Mutations in an antibody Fv against a DUF4248 domain-containing protein

The target is a DUF4248 domain-containing protein from Flavobacteriia: MYRIVIYPSDIVILTGKSESYARKEIQNLKKELDKKPCQKVTIKEYCVYYGFDLHEVTAVLSKFEIKQAS

The starting Fv, with its heavy and light chains each numbered sequentially: VH: EVQLLESGGGLVQPGGSLRLSCAASGFIFSVPRMSWVRQAPGKGLEWVSSISLTGGDTYYADSVKGRFTISRDNSKNTLYLQMNSLRAEDTAVYYCARLIRDAFVPDYFMDVWGQGTTVTVSS VL: QAVLTQPASLSASPGASASLTCTLRSGLNVGDNAIYWYQQKPGSPPQYLLRYQSDSNKQQGSGVPSRFSGSKDASANAGILLISGLQSEDEADYYCMIYHDDALVFGGGTKLTVL

Predicted starting complex, target first:
Amino acid sequence: MYRIVIYPSDIVILTGKSESYARKEIQNLKKELDKKPCQKVTIKEYCVYYGFDLHEVTAVLSKFEIKQAS
Amino acid sequence: EVQLLESGGGLVQPGGSLRLSCAASGFIFSVPRMSWVRQAPGKGLEWVSSISLTGGDTYYADSVKGRFTISRDNSKNTLYLQMNSLRAEDTAVYYCARLIRDAFVPDYFMDVWGQGTTVTVSS
Amino acid sequence: QAVLTQPASLSASPGASASLTCTLRSGLNVGDNAIYWYQQKPGSPPQYLLRYQSDSNKQQGSGVPSRFSGSKDASANAGILLISGLQSEDEADYYCMIYHDDALVFGGGTKLTVL
Repeated sequence: MYRIVIYPSDIVILTGKSESYARKEIQNLKKELDKKPCQKVTIKEYCVYYGFDLHEVTAVLSKFEIKQAS
Repeated sequence: EVQLLESGGGLVQPGGSLRLSCAASGFIFSVPRMSWVRQAPGKGLEWVSSISLTGGDTYYADSVKGRFTISRDNSKNTLYLQMNSLRAEDTAVYYCARLIRDAFVPDYFMDVWGQGTTVTVSS
Repeated sequence: QAVLTQPASLSASPGASASLTCTLRSGLNVGDNAIYWYQQKPGSPPQYLLRYQSDSNKQQGSGVPSRFSGSKDASANAGILLISGLQSEDEADYYCMIYHDDALVFGGGTKLTVL
């Protein structure tokens, strides 16, 4: 299982948009999901809301995380 | 697989009421917006109504405002359309559709549709 | 005046191309509106095909062949769905849609016949 939480850097990778855009989108999605400030947005929630395929997203993101860790 | 299955259609007299249901499976139902679209016999598609994730915001076409009420029960993975004061022009196939937020433009669009349920309003 | 206008019918030969137009009414600008396209075969619900905003901002629906593509004609204030290499299974009704003022607005649809 790939990690659960989506971060602004993931949205930059997936969309090619700026980090400030990505942070705004996470905050907007938190509001849409009626989440409390301490609650996080999951990759699965992001994929359902924006219509991305979870397996494709997970594959792309895990590839970038392996590259950065090395 | 993402699936949407409508039910509750039937024959009703003008002025009558019907409640449509749409059972959802294969995704986290509480996350996307949802919508109803109808198609009169031999006619094109007409958007009817949309509802936000929590049900807090609802949107209606002018042709149905005040007569139709969209709602959702996220604990039952079900979308509803309460149709009151039905008219002959409401005769159509009613589709349930999932609304997706476009990641690249500030729009919503329908990605998955149900098979439809038929409503006939006739004396 | 209808918000989106599509010709009622269009015919084309197998292997040829069909160009389906979706014209926005005056007061709306095609450059400001992404155009969504849907296919509906007889007896079936509509299916999402693609969305076109610009050549650098477009999206193909899952499983939709690359022979389906979008464009815009700014001088005609119209979105365009191009279907190349027409096959018999492309015979269907085609709808354009825009998201406008919290509403989803469909064109009247074009019946494509492949002769």

Every structure and outcome below reflects how a computational model sees the interface, and none comes from an experiment.

1. Heavy P32K is predicted to improve binding over the starting design. The proline in CDR-H1 rests against target V48, whereas lysine donates a hydrogen bond to the backbone of that helical residue. This bond appears to outweigh several costs: heavy V31 loses contact with target L33 and Y49, heavy I100 leaves target G51, and heavy D57 comes near the like charge of target E32. The variant becomes the template, the design on which further mutations are made.

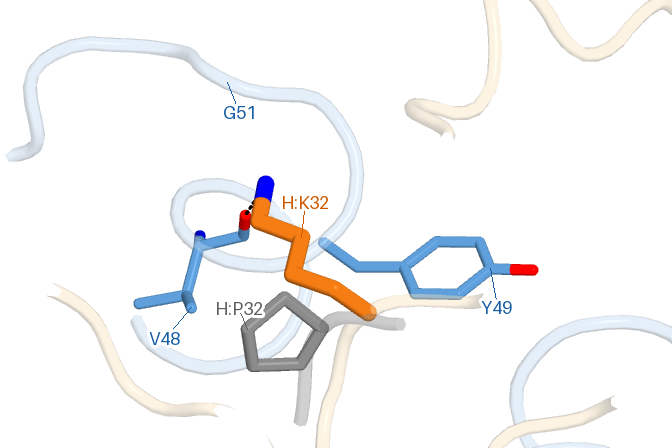
Heavy P32K beside target V48, Y49 and G51, with the old side chain in gray, the new one in orange and target residues in blue. In every panel, a dashed line is a polar contact in that particular model; some don't hold up in repeat predictions, and the text doesn't count them.

2. Heavy V105Y leaves predicted affinity about the same. This CDR-H3 position hydrogen-bonds to target Y21 through its backbone with either residue, which probably explains why the larger side chain is tolerated. Additional hydrogen bonds, from heavy K32 to the backbone of target Y49 and from the backbone of heavy A103 to target Y21, bring no evident benefit. The template keeps valine.

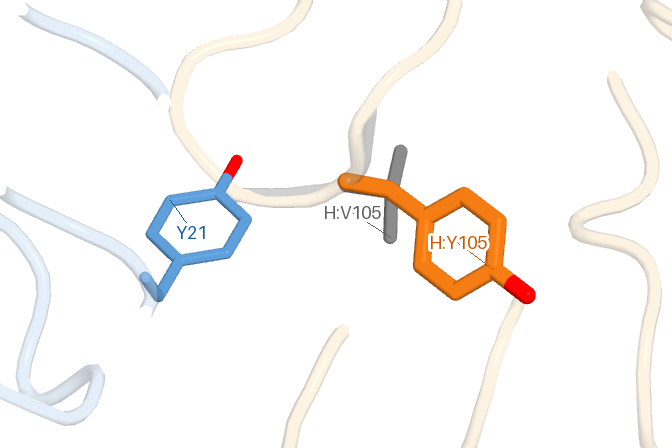
Heavy V105Y next to target Y21.

3. Heavy L53Y with heavy F104Y is strongly disfavored by the calculation. In the template, heavy L53 in CDR-H2 lies against target E32, L33 and Y49, and heavy F104 in CDR-H3 against target T15. The variant cannot be placed reliably on the target, so its contacts are unknown. A bulky ring replacing the leucine or a hydroxyl added to the phenylalanine could disturb the fit, but their effects cannot be separated. Neither mutation is kept.

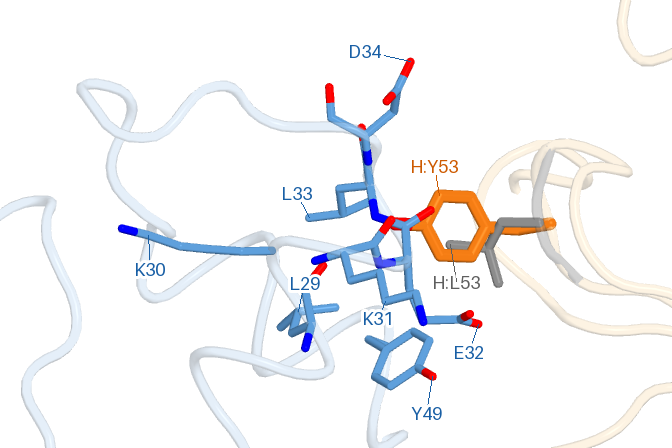
Heavy L53Y near target E32, L33, D34 and Y49, with the variant laid onto the template's pose.

4. With heavy K32Y, predicted affinity is lower. Tyrosine lies against target V48, as the original proline does, but gives up the lysine's hydrogen bond to the backbone. Taken together, proline, tyrosine and lysine suggest that this site rewards a flexible donor able to reach a backbone carbonyl more than it rewards surface contact alone. Lysine stays.

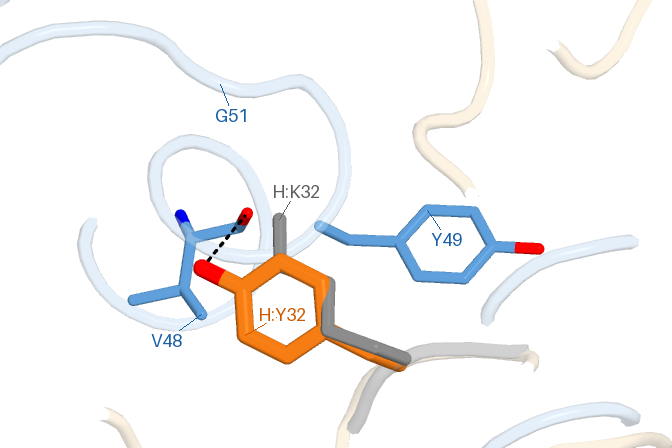
Heavy K32Y with target V48, Y49 and G51.

5. The variant carrying heavy T54Y and heavy R101V is expected to be a much weaker binder. Heavy T54 in CDR-H2 only grazes target E32 and D34, while heavy R101 in CDR-H3 forms a salt bridge with target E25 and lies along target Y49 and Y50. Valine has neither the charge nor the reach for that role, making it the likelier cause. However, the calculation finds no dependable arrangement for the complex, and the new tyrosine may also contribute. The template is unchanged.

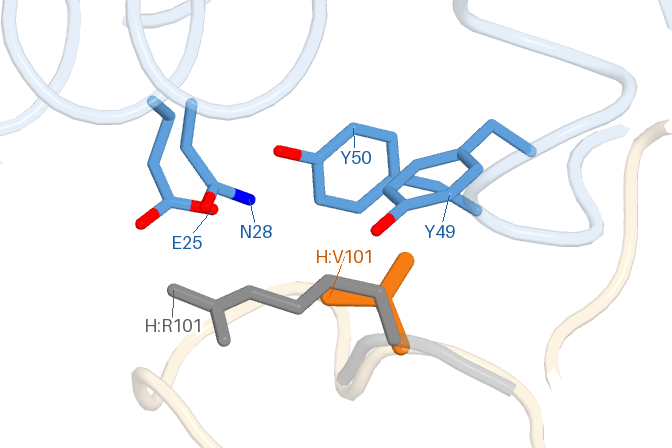
Heavy R101V superimposed on the template's pose, among target E25, N28, Y49 and Y50.

6. Heavy F104L is predicted to impair binding. Leucine preserves the phenylalanine's contact with target T15 and also touches target K17 in the adjoining loop, so the contacts alone do not explain the decline. A broad, flat ring may cover this surface better than a branched aliphatic group does. Phenylalanine is retained.

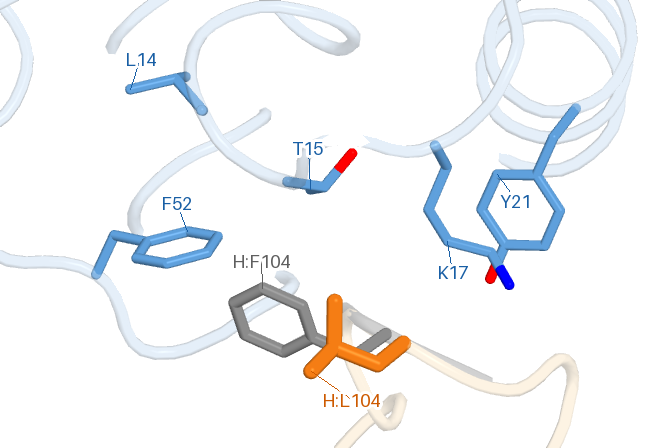
Heavy F104L amid target L14, T15, K17, Y21 and F52.

7. Combining heavy R33Y with light N57D makes predicted affinity far lower. Heavy R33 in CDR-H1 forms a salt bridge with target E32, which neutral tyrosine cannot reproduce. Light N57 in CDR-L2 makes only marginal contact with target K17. An aspartate could in principle attract that lysine, but the modelled placement is too uncertain to show it. Loss of the salt bridge is a plausible cause, although the pair does not isolate it. Both mutations are set aside.

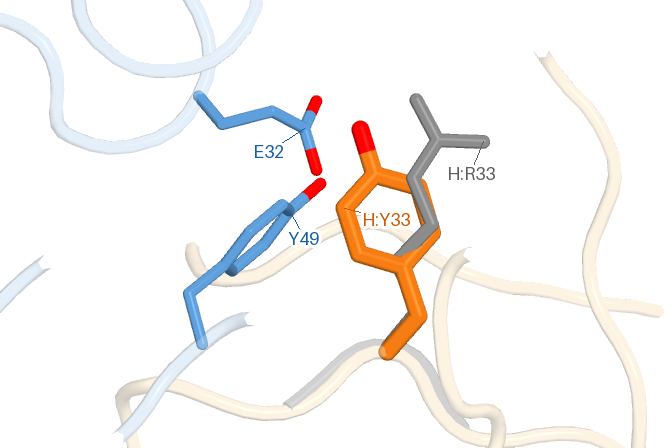
Heavy R33Y facing target E32 and Y49, with the variant overlaid on the template's pose.

8. Heavy R33H and heavy R101F together are predicted to impair binding severely. The template's arginines pair with target E32 and E25, respectively, and the variant has no well-defined binding geometry. Histidine is mostly uncharged at neutral pH, and phenylalanine, though it might lie against target Y49 and Y50, cannot form a salt bridge. Along with variants 5 and 7, this suggests that the target's acidic helical surface prefers long, positive side chains. Both arginines remain.

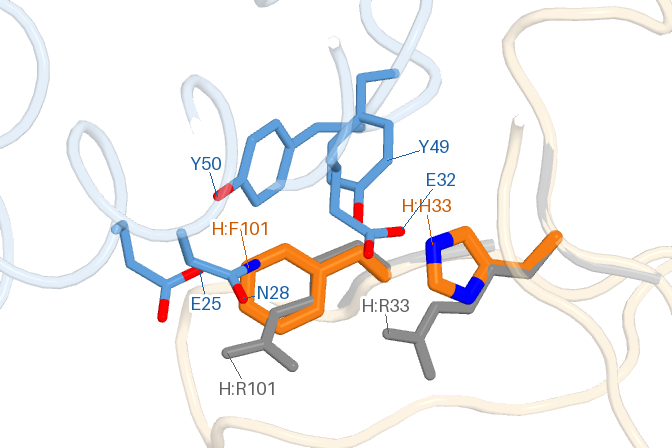
Heavy R101F and heavy R33H placed in the template's pose, with target E25, N28, E32, Y49 and Y50.

9. Heavy L53R is strongly disfavored by the calculation. Leucine contacts target E32, L33 and Y49, and although arginine might seem a natural partner for the glutamate, no trustworthy bound arrangement emerges. The site probably calls for a compact nonpolar group against the target's leucine and tyrosine, especially as target E32 already pairs with heavy R33. That reading also fits variant 3, which places tyrosine here. The template keeps leucine.

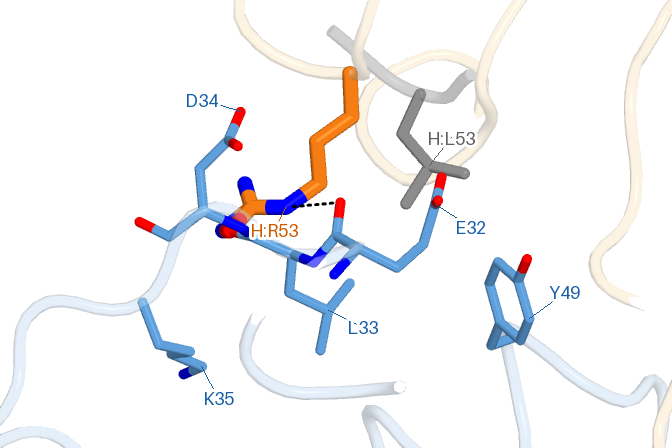
Heavy L53R alongside target E32, L33, D34, K35 and Y49.

10. Heavy F104M is expected to give a weaker binder. Methionine still touches target T15, and its backbone hydrogen-bonds to target K17. Elsewhere, heavy V31 regains contact with target Y49, while heavy A103 loses contact with target Y50. Since both leucine and methionine fall short, hydrophobicity alone seems insufficient, and the aromatic ring may supply a shape that helps seat this part of CDR-H3. The mutation is not carried forward.

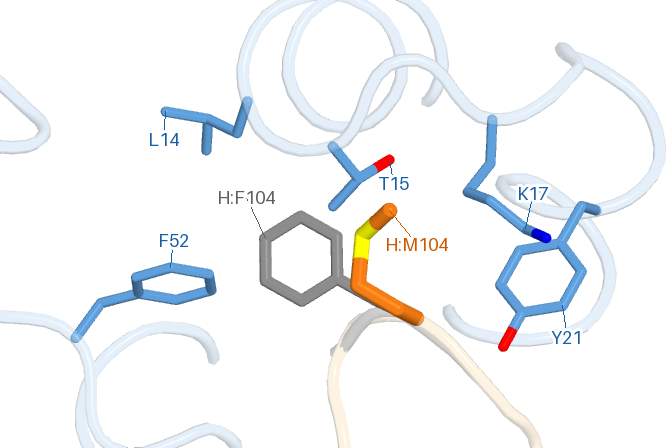
Heavy F104M surrounded by target L14, T15, K17, Y21 and F52.

11. For heavy K32Y paired with heavy A103P, predicted affinity is much lower. In the template, heavy K32 bonds to the backbone of target V48, and the small heavy A103 in CDR-H3 nestles against target Y50 and F52. The variant's own contacts cannot be assigned with confidence. Because heavy K32Y alone costs less in variant 4, proline probably adds to the loss, perhaps by restricting the loop's backbone or crowding the target's rings. Neither mutation is adopted.

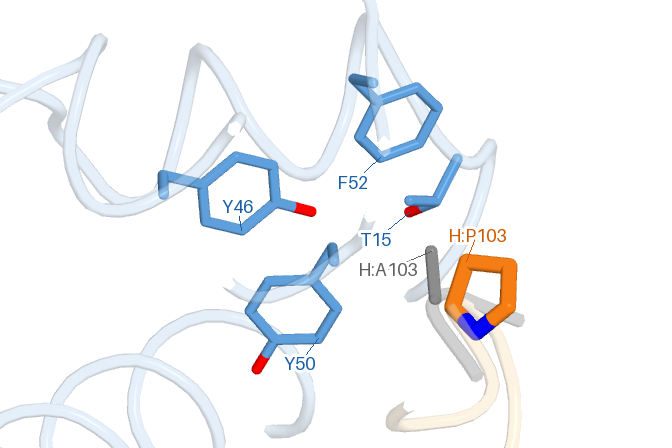
Heavy A103P laid onto the template's pose, near target T15, Y46, Y50 and F52.

12. Heavy D102E with heavy Y108E is predicted to impair binding greatly. Both positions are in CDR-H3: heavy D102 scarcely reaches target Y21 and Y50, whereas heavy Y108 rests on target Y49 and hydrogen-bonds to it. The calculation does not settle on a position for the variant. Exchanging a contacting ring for a carboxylate near target E32 looks more disruptive than lengthening a peripheral acid, though either could contribute. The template stands.

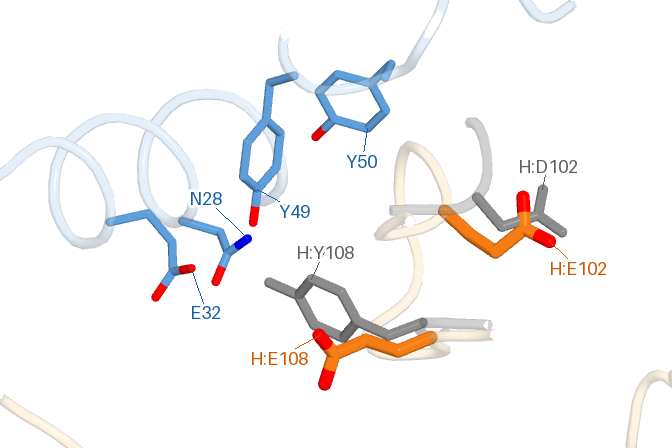
Heavy Y108E and heavy D102E overlaid on the template's pose, with target N28, E32, Y49 and Y50.

13. The heavy Y108L variant is expected to be a far weaker binder. Leucine lacks both the ring that lies against target Y49 and the hydroxyl available for hydrogen bonding, and the resulting complex is too uncertain to interpret. The position is thus sensitive even when no charge is introduced, although this mutation cannot show which feature of tyrosine matters more. Leucine is not kept.

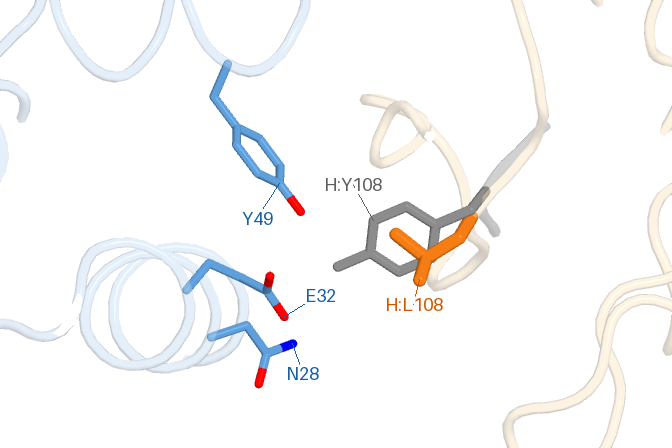
Heavy Y108L beside target N28, E32 and Y49.

14. Heavy I100Q together with heavy Y108F is favored by the calculation. In CDR-H3, the isoleucine's nonpolar contact with target Y50 gives way to hydrogen bonding between the glutamine and the backbone of target Y49 and Y50. Heavy F108 remains against target Y49 but loses the tyrosine's hydrogen bond. Comparison with variant 13 suggests that the ring matters more than the hydroxyl, at least when heavy Q100 is present. The glutamine's bonds may account for the gain, but neither mutation is tested alone. Both enter the template.

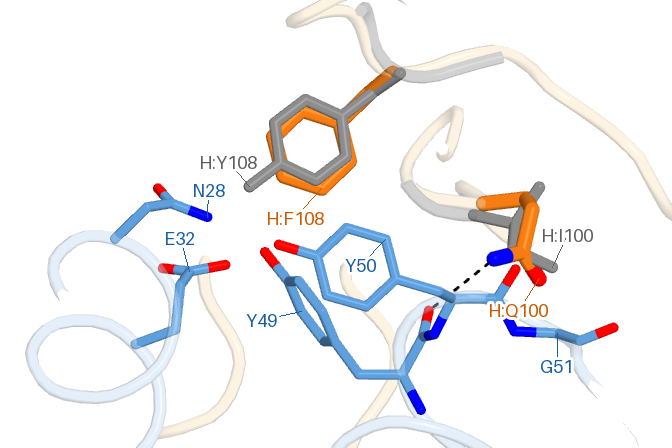
Heavy I100Q and heavy Y108F with target N28, E32, Y49, Y50 and G51.

15. With heavy V31F, predicted affinity is higher. The template's valine in CDR-H1 reaches only target V48, while phenylalanine extends across target L33, E45 and V48. The larger ring probably covers more of the nonpolar surface formed by these helical residues, including the aliphatic part of the glutamate. This variant becomes the template.

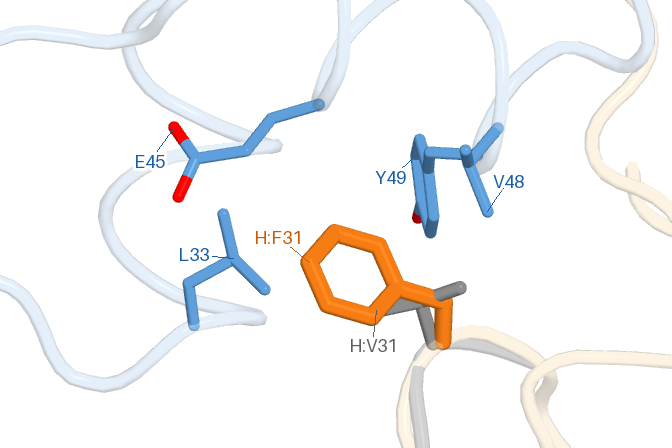
Heavy V31F against target L33, E45, V48 and Y49.

16. Heavy I28M is neither favored nor disfavored by the calculation. Isoleucine and methionine at this CDR-H1 position both touch target V48, and the longer, more flexible side chain finds no further partner. Either hydrophobic residue appears adequate, and the template keeps isoleucine.

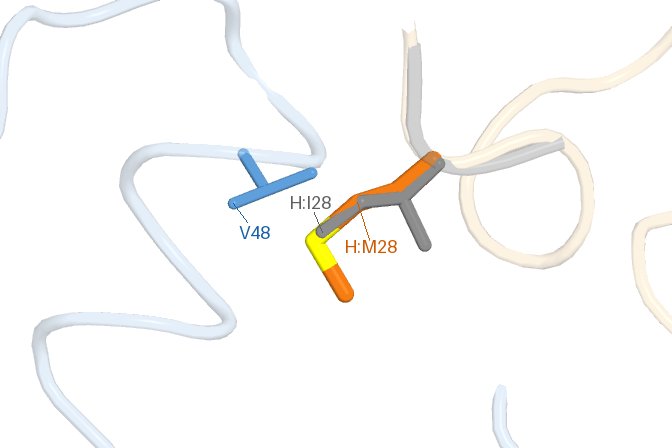
Heavy I28M next to target V48.

The best design overall is variant 15, which carries heavy V31F, P32K, I100Q and Y108F with an unchanged light chain. Its interface is modelled with confidence, and its predicted affinity is far higher than that of the starting design.

Its sequence is: VH: EVQLLESGGGLVQPGGSLRLSCAASGFIFSFKRMSWVRQAPGKGLEWVSSISLTGGDTYYADSVKGRFTISRDNSKNTLYLQMNSLRAEDTAVYYCARLQRDAFVPDFFMDVWGQGTTVTVSS VL: QAVLTQPASLSASPGASASLTCTLRSGLNVGDNAIYWYQQKPGSPPQYLLRYQSDSNKQQGSGVPSRFSGSKDASANAGILLISGLQSEDEADYYCMIYHDDALVFGGGTKLTVL

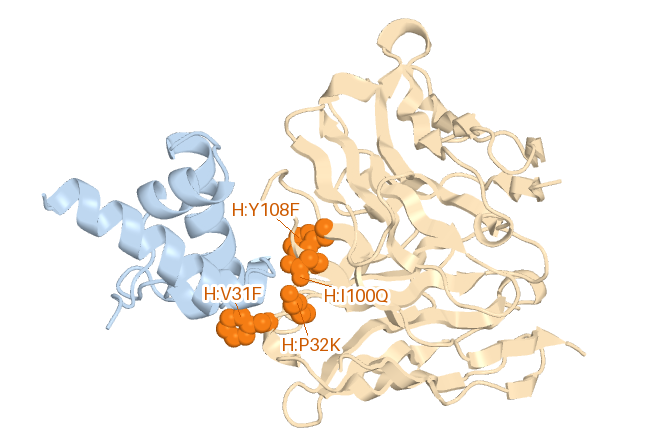
The whole final complex, with the target in pale blue, the binder in pale orange and the side chains that differ from the start as orange spheres.

Against this target, the predictions favor heavy-chain loops that engage both the side chains and the backbone of target V48, Y49 and Y50. Heavy K32 and Q100 supply flexible hydrogen-bonding side chains for that backbone. Around them, aromatic rings are preferred at heavy 31 against target L33, E45 and V48, at heavy 108 against target Y49, and at heavy 104 against target T15. Compact nonpolar residues appear to suit heavy 53, beside target L33 and Y49, and heavy 103, beside target Y50 and F52. Heavy R33 and R101 complement target E32 and E25, although the evidence for keeping them comes only from paired mutations.

The predictions argue against replacing the rings at heavy 104 or 108 with aliphatic groups, placing arginine at heavy 53, or exchanging heavy K32 for tyrosine. Less directly, they discourage removing the salt bridges, or introducing tyrosine at heavy 53, proline at heavy 103 or an acid at heavy 108. Heavy 28 and heavy 105, the latter bonding through its backbone, tolerate the substitutions examined but show no predicted gain from them.